A nanobody against a nucleotidyltransferase domain protein

Our target is a nucleotidyltransferase domain-containing protein from Methanomicrobiales, possibly just one domain of it: MDEIRAFASVVRARFRIDRIILFGSVASGTLHEGSDIDLIVVGDFSGRFHQRIAALLDLTDLPVEPLCYTPEEFRHLLDEQNTFILSALSEGIDL

Our starting binder is a nanobody, or VHH, of 126 residues: QVQLQESGGGLVQAGGSLRLSCAASGGIHSMYIAAWFRQAPGKAREFAAGIETREGLKDYEDSVKGRFTISRDNAKNTMYLQMNSLKPEDTAVYYCAAFGFRGASRKGFSGRVDYWGKGTQVTVSS

Modelled complex:
């Protein structure tokens, strides 16, 4: 957990970030060896989806799997009541 | 291991349409992004269209926007590229690609494709 919060601080230092949400097995405590760190990161990203992911992975050696959305994209997902996003928010931890 | 298989390529006259399919098997549950890339003769392979698999957000290269539509059928583990209003400049080998698989080596991941299909030829004649 401390390393994940440290990464979140690094991300906030590099990008204009609204939210970082830890979800999935690490957040729920169903951790197993080889588990990835599932994150939703909402911020002022530009570029294509895979470019946003690459930018975050360059900041750490942690096994993170970030989904990077702009605030407008994230708001749209919430407005549509996207079941994946709602599930991640219900189980997730704001960092 | 993930395997990607393209189909639907062929020869078509300018202004015509084709629908490409990409069937995926093995380990697909951990894909973040599925995409189509294309490579014209003598040129680098370039991004054409992508879809975020958990959410369904879509992204397109400017030259194909409005003409190409990416979609996914999760029940069939199949991604599609509907190509309309085809131009001779669209002639290329089209590759199905996947990013961000869980369990893949992190050393090679930097927003680059983790898995490639074999490619399917699309030829647009004038």
């Amino acid at each position: 957990m401390d390393e994940i919060r440290a990464f979140a601080s690094v991300v906030r230092a590099r990008f204009r970030i609204d939210r970082i949400i830890l979800f999935g097995s690490v957040a729920s405590g169903t951790l197993h060896e080889g588990s990835d760190i599932d994150l939703i990161v909402v911020g002022d990203f530009s570029g294509r989806f895979h470019q946003r992911i690459a930018a975050l992975l360059d900041l750490t050696d942690l096994p993170v799997e970030p989904l990077c959305y702009t605030p407008e994209e994230f708001r749209h997902l919430l407005d549509e009541q996207n079941t994946f996003i709602l599930s991640a928010l219900s189980e997730g931890i704001d960092l | 291991q993930v395997q990607l298989q393209e189909s639907g390529g062929g020869l078509v006259q300018a202004g015509g349409s084709l629908r490409l399919s990409c069937a995926a098997s093995g380990g697909i549950h951990s894909m973040y992004i599925a995409a189509w890339f294309r490579q014209a003769p003598g040129k680098a392979r370039e991004f054409a269209a992508g879809i975020e698999t958990r959410e369904g957000l879509k992204d397109y290269e400017d030259s194909v926007k409005g003409r190409f539509t990416i979609s996914r059928d999760n029940a069939k583990n199949t991604m599609y590229l509907q190509m309309n209003s085809l131009k001779p400049e669209d002639t290329a080998v089209y590759y199905c690609a996947a990013f961000g698989f869980r369990g893949a080596s992190r050393k090679g991941f930097s927003g680059r494709v983790d898995y490639w299909g074999k490619g399917t030829q699309v030829t647009v004649s004038s």

Let's look at the site, numbering each chain sequentially rather than by an antibody scheme. The target offers a helical face with F49, H50, I53 and L57, and R48 on an adjoining loop. A strand carries E65, L67 and Y69, and further along come E73, L77, N82 and F84.

The nanobody meets the helix with I33 from CDR1 and F99 and F109 from CDR3. Its CDR2 reaches from target F49 across to F84. Binder D59 and E61 form salt bridges with target R48, while binder Y32, R54 and R102 all make polar contacts with target E65.

Every structure and every effect on binding here comes from computation, not experiment. Each mutant is built on the current lead and compared with it, beginning with the starting design.

We begin with Y32→F in CDR1 and K58→R in CDR2. Predicted binding is about the same, so the lead stays. Y32 lies against target E65 and hydrogen-bonds to it, while K58 only grazes target F49. Phenylalanine lacks the tyrosine hydroxyl, but the mutant cannot be placed reliably, so we can't see what becomes of these contacts.

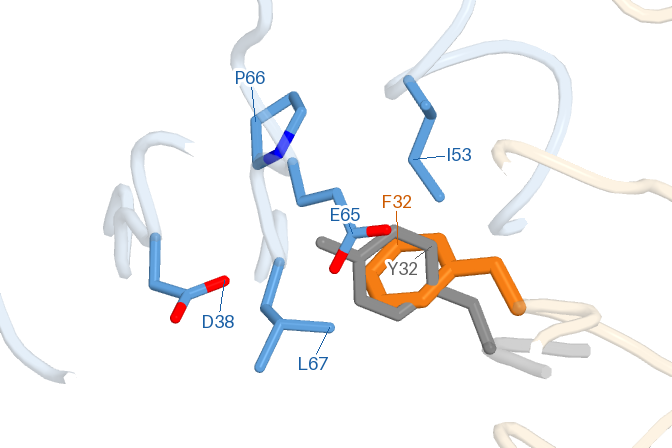
Y32→F, with the old side chain in gray, the new one in orange, and target residues including I53, E65 and L67 in blue. Here and below, any dashes link polar atoms that lie close in one sampled model; the description keeps to bonds found in a majority of the models.

Next come R54→W in CDR2 and S110→I in CDR3. The modelled interaction holds roughly steady, and neither is kept. R54 forms a salt bridge with target E65 and rests against target F84, whereas S110 just brushes target A54. Tryptophan cannot make that bridge, which hints that it is dispensable, although the mutant's placement is uncertain.

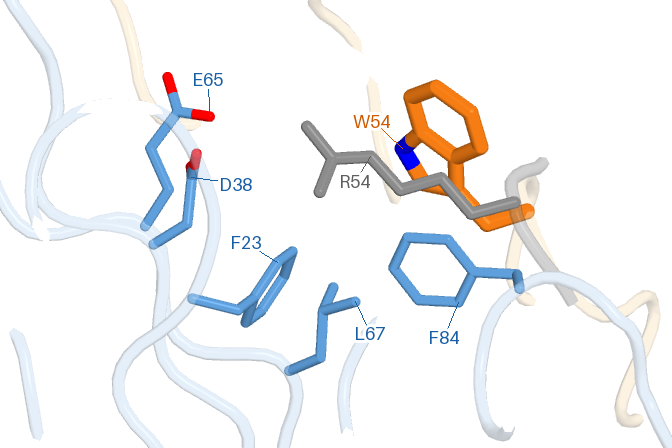
R54→W, shown with target D38, E65, L67 and F84.

Now take R54→K alone. Again, predicted binding hardly changes. Lysine keeps the positive charge, yet the bridge to target E65 disappears, only a glancing contact with target F84 remains, and the nanobody settles in a different position. This suggests that the bridge brings little net benefit. Arginine stays in the lead.

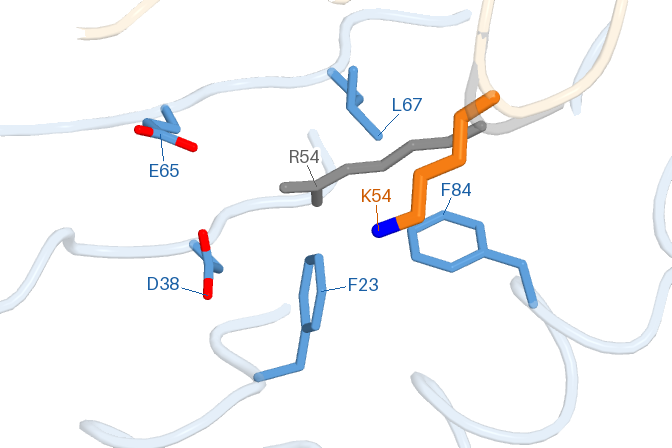
R54→K, with target F23, E65 and F84 among the residues drawn.

The next mutant combines D59→L in CDR2 with S110→W in CDR3. Predicted binding is weaker, and both are dropped. Leucine cannot reproduce the salt bridge from D59 to target R48, and tryptophan adds considerable bulk where serine scarcely reached target A54. Either could be responsible, and there is no dependable model of the complex to tell us which.

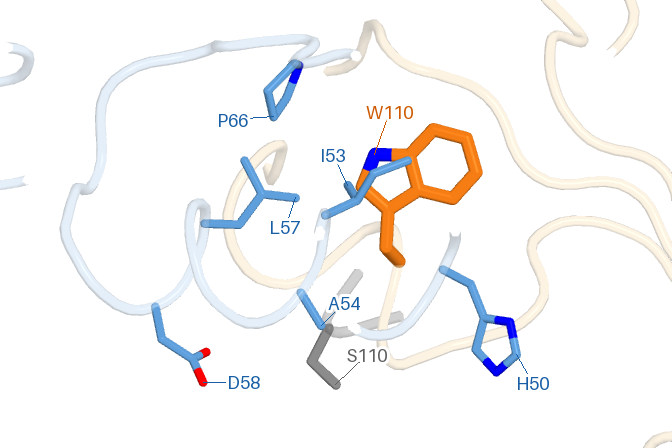
S110→W, laid onto the earlier design's pose, with target I53, A54, L57 and D58.

With I33→M in CDR1 and F101→V in CDR3, the modelled interaction is essentially unchanged. I33 nestles against target F49, H50 and I53, and F101 makes only a faint contact with target E65. Both positions stay hydrophobic, which may be why the changes are tolerated, but the new arrangement is unresolved. We keep the lead.

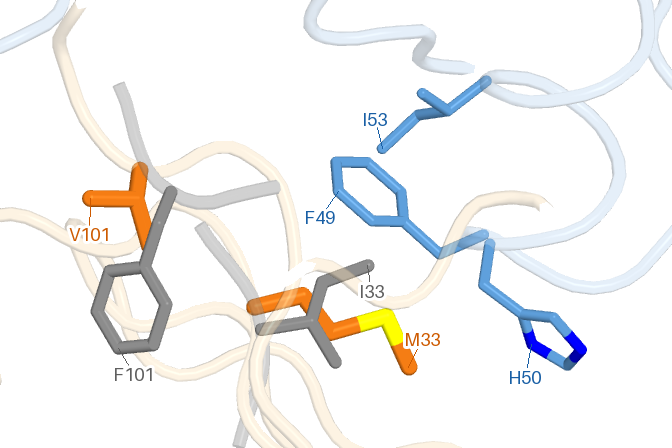
I33→M and F101→V, with target F49, H50 and I53.

What about F109→W, in CDR3? Predicted binding stays about level, and the substitution is set aside. The phenylalanine covers target I53 and L57, a greasy stretch of helix that ought to suit either aromatic residue. Where the larger ring would sit is unclear, since the model gives no trustworthy placement.

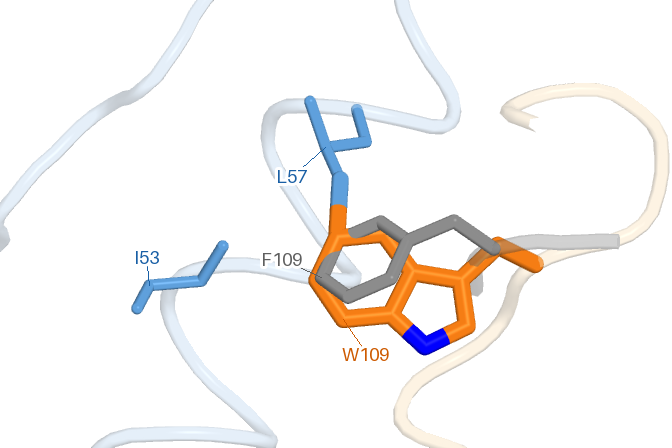
F109→W, beside target I53 and L57.

Now we pair R54→Y in CDR2 with F99→Y in CDR3. The modelled interaction gets weaker, so neither goes forward. Position 54 loses the charge that paired with target E65, and the ring that lay against target H50 gains a hydroxyl. Since the mutant with tryptophan at 54 held level, losing the charge seems an insufficient explanation. The hydroxyl at 99 may fit poorly, but it is not tested alone, and the geometry is uncertain.

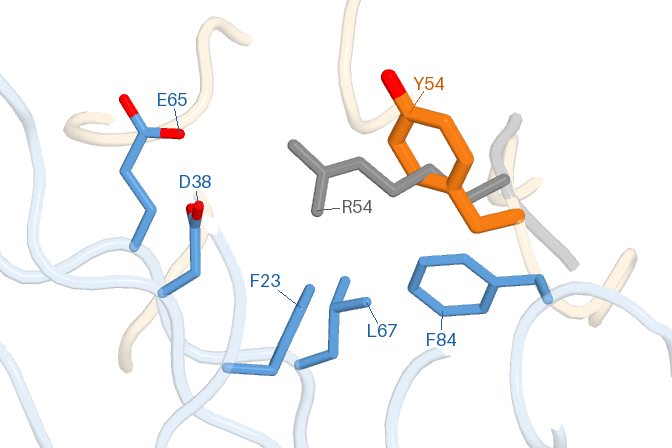
R54→Y, laid onto the earlier design's pose, with target D38, E65, L67 and F84.

Then we have L57→H in CDR2 with R102→W in CDR3. There is no appreciable change in predicted binding, and the lead stands. Binder L57 touches target F49, Y69 and E73, and R102 forms salt bridges with target D36, D38 and E65. Giving up that arginine looks costly on paper. Perhaps exposed bridges are worth little against competing water, or perhaps the substitutions offset each other; the complex is too uncertain to say.

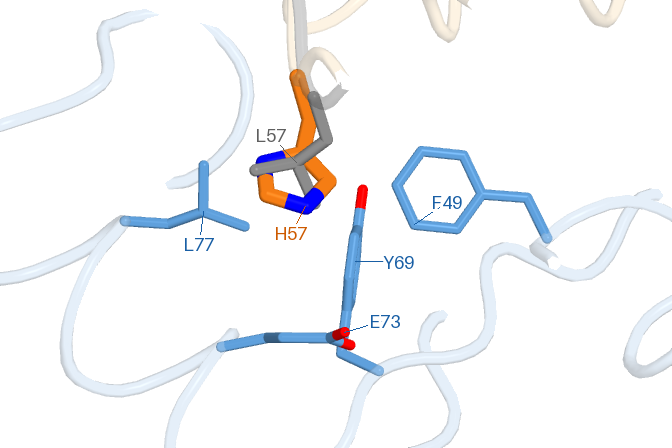
L57→H, among target F49, Y69, E73 and L77.

Consider Y32→H in CDR1. The modelled interaction is about as strong as before. Histidine preserves the hydrogen bond to target E65, although the smaller ring loses the close packing. Elsewhere, binder E55 meets target Y69, and binder F101 meets target I53 and E65. These gains may balance the loss, and tyrosine stays.

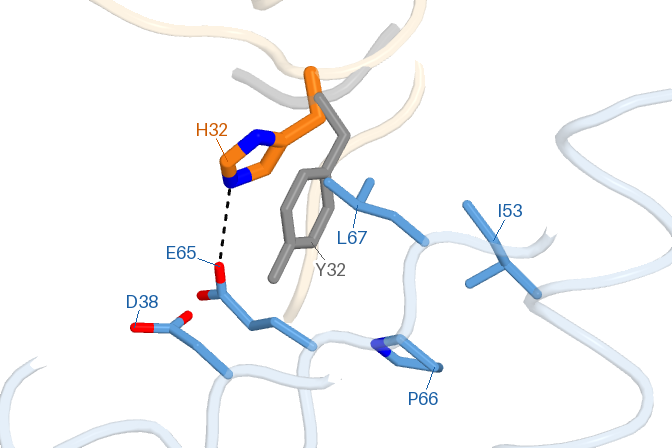
Y32→H, with target I53, E65, P66 and L67.

Our next mutant carries E52→M and R54→A, both in CDR2. Predicted binding is much stronger, and this becomes the current lead. E52 held a carboxylate against hydrophobic target F49 and L67. Methionine touches the same residues, plausibly without the cost of pulling a charge out of water. Alanine gives up the bridge to target E65 but still touches target F84.

Next door, binder E55 now lies against target Y69, hydrogen-bonds to it, and gains a backbone hydrogen bond with target N82, while binder F47 loses touch with target H50. The smaller residue at 54 may let the loop settle more closely. Because the substitutions arrive together, the credit belongs to the pair.

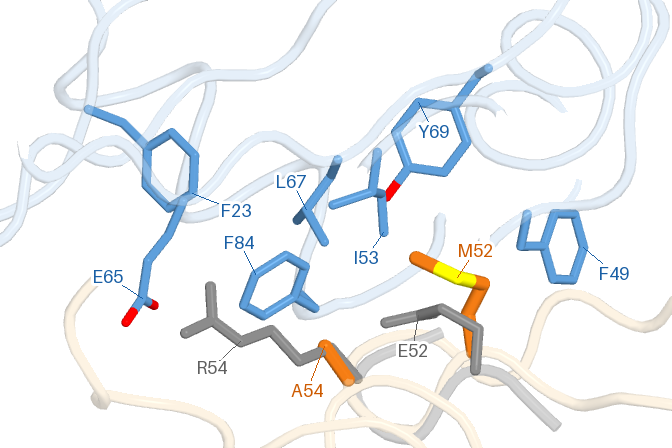
E52→M and R54→A, with target F49, E65, L67, Y69 and F84.

On this background we try F101→M in CDR3. Predicted binding barely moves, and the substitution is not kept. Phenylalanine only skims target E65, and methionine makes no lasting contact with the target at all. There seems to be little at stake at this position.

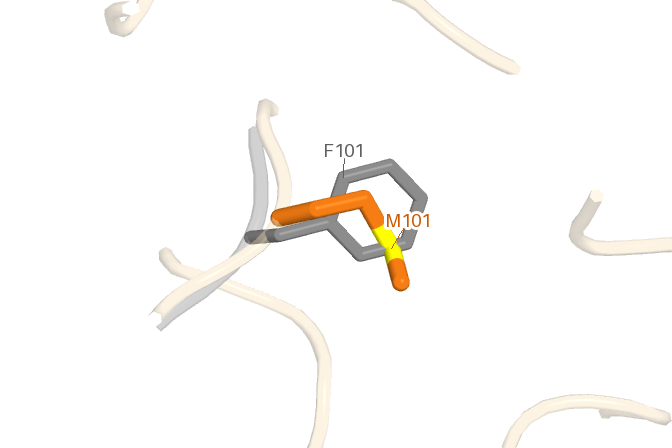
F101→M, with no target residue close enough to be drawn.

Now for E55→Q in CDR2. The modelled interaction gets weaker, so glutamate stays. Glutamine keeps the contacts with target Y69, L77 and F84, the hydrogen bond to Y69 and the backbone hydrogen bond with N82. Binder M52 even gains a contact with target Y69, as does binder F101 with target I53. The contacts don't explain the loss. One possibility is that a charged carboxylate accepts the tyrosine's hydrogen bond better than a neutral amide does.

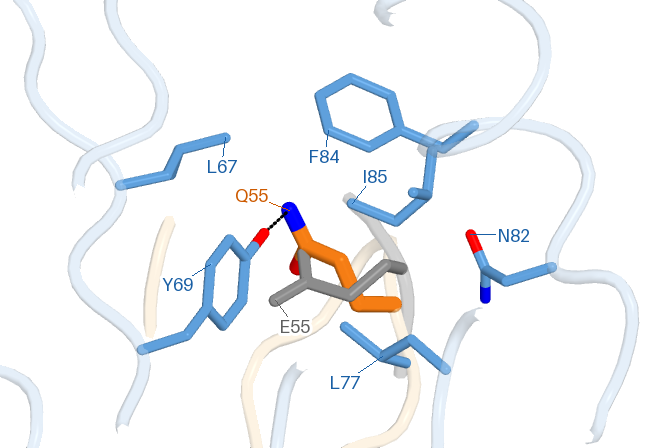
E55→Q, surrounded by target Y69, L77, N82 and F84.

Next, G50→F in CDR2 is combined with F99→V in CDR3. Predicted binding is much weaker, and both are discarded. G50 lies just within reach of target F49, where there may be no room for a ring. Valine, meanwhile, removes the aromatic surface that met target H50. Crowding, lost packing or both could be at work, but no reliable complex emerges to separate them.

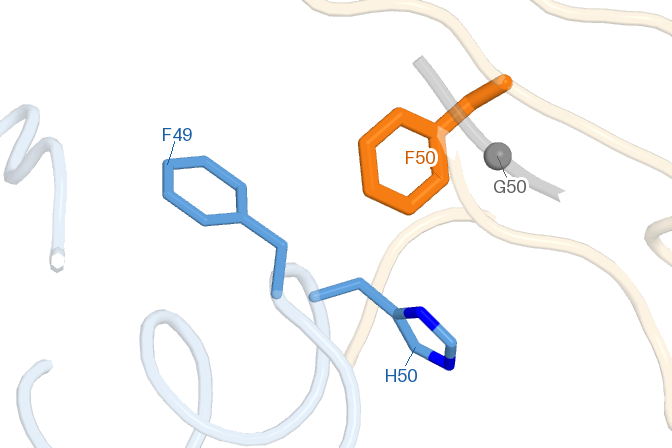
G50→F, next to target F49 and H50.

We turn to V113→Y in CDR3. The modelled interaction gets stronger, and this mutant becomes the current lead. Valine has no consistent contact with the target, whereas tyrosine reaches target H50. Binder F99 also picks up a contact with target I53. The likely explanation is that the longer aromatic side chain covers more of the histidine and helps seat CDR3 on the helix. Here a single substitution accounts for the gain.

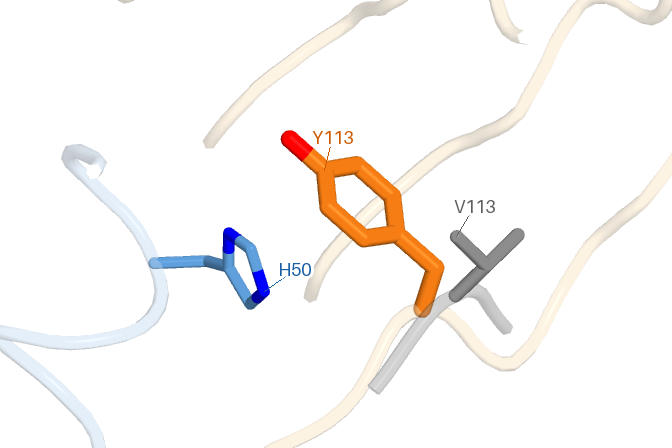
V113→Y, with target H50.

With F101→I in CDR3, predicted binding is much as it was. Isoleucine, like phenylalanine, only grazes target E65, and a contact between binder R106 and target P63 brings no evident benefit. This fits the view that position 101 is peripheral, and the lead is unchanged.

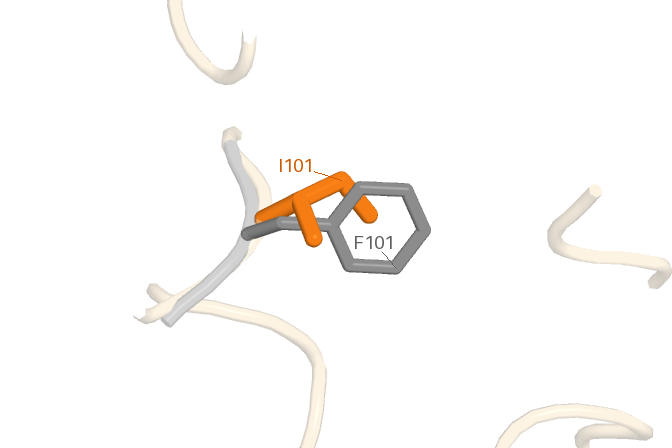
F101→I, with no target residue near enough to appear.

Now take S30→R in CDR1 together with F109→R in CDR3. The modelled interaction remains comparable, and neither is adopted. Position 30 makes no persistent contact with either side chain. In the current lead, F109 lies against target L57 and E65. Arginine keeps the L57 contact and adds hydrogen bonds to the backbone of target T60 and L62, while binder Y32 loses its bond to the backbone of target P66. It looks like an even trade.

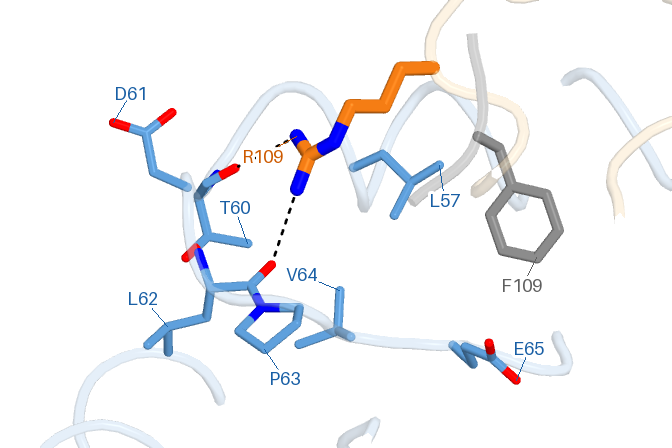
F109→R, with target L57, T60, L62 and E65.

Then comes Y32→K in CDR1 with M52→Y in CDR2. Predicted binding is weaker, and we keep the lead. There, Y32 contacts target I53, E65 and L67 and hydrogen-bonds to the backbone of E65 and P66. Lysine hardly reaches E65, despite their opposite charges. Tyrosine at 52 extends beyond target F49 to L67 and Y69 and bonds to the backbone of C68.

The nanobody also moves, gaining a salt bridge from its E61 to target R48 and contacts from its F101 to target I53 and E65. Losing the ring at 32 may outweigh all this, or the bulk at 52 may force a poorer fit. We can't separate the two.

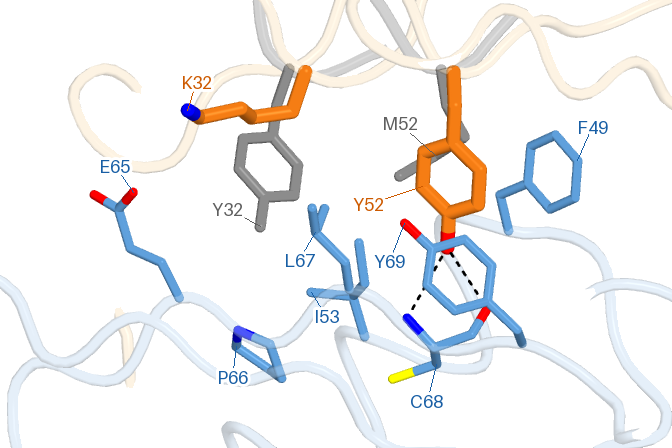
M52→Y and Y32→K, with target F49, I53, E65, L67, C68 and Y69.

The best design overall therefore carries E52→M, R54→A and V113→Y. Its predicted binding is much stronger than that of the starting nanobody, and its interface is modelled with confidence. Here is its sequence: QVQLQESGGGLVQAGGSLRLSCAASGGIHSMYIAAWFRQAPGKAREFAAGIMTAEGLKDYEDSVKGRFTISRDNAKNTMYLQMNSLKPEDTAVYYCAAFGFRGASRKGFSGRYDYWGKGTQVTVSS

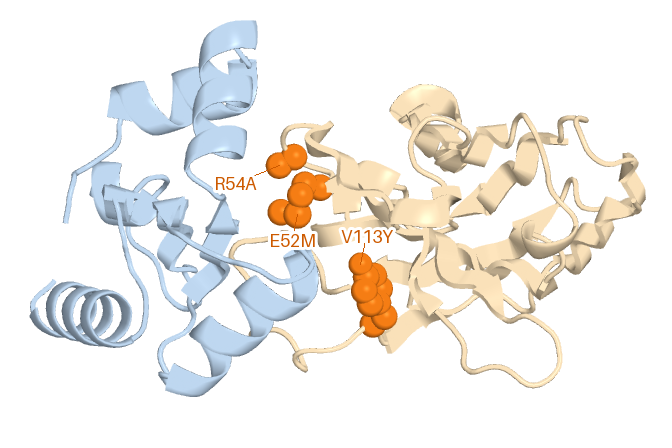
The whole final complex, with the target in pale blue, the binder in pale orange, and the side chains that differ from the start as orange spheres.

So what does this target want? The predictions favor hydrophobic and aromatic cover for target F49, H50, I53 and L57, supplied by binder I33, M52, L57, F99, F109 and Y113. The clearest single lesson is a tyrosine at binder 113 that reaches target H50. In CDR2, they favor methionine at 52 together with a small residue at 54, in place of two charges beside hydrophobic surface.

The favored polar contacts are specific ones. Binder 55 prefers glutamate to glutamine against target Y69. Binder D59 pairs with target R48, which also takes a backbone hydrogen bond from binder Y60. Binder Y32 joins packing with backbone hydrogen bonds along the target strand, though histidine served about as well in the starting design. Position 101 tolerates several hydrophobic side chains, and a salt bridge to target E65 appears optional.

The predictions argue against neutralizing binder E55. More tentatively, because these substitutions came in pairs, they argue against bulk at binder 50, replacing F99, removing the acid at 59, and combining lysine at 32 with tyrosine at 52. Whether any of these designs really binds remains a question for experiment.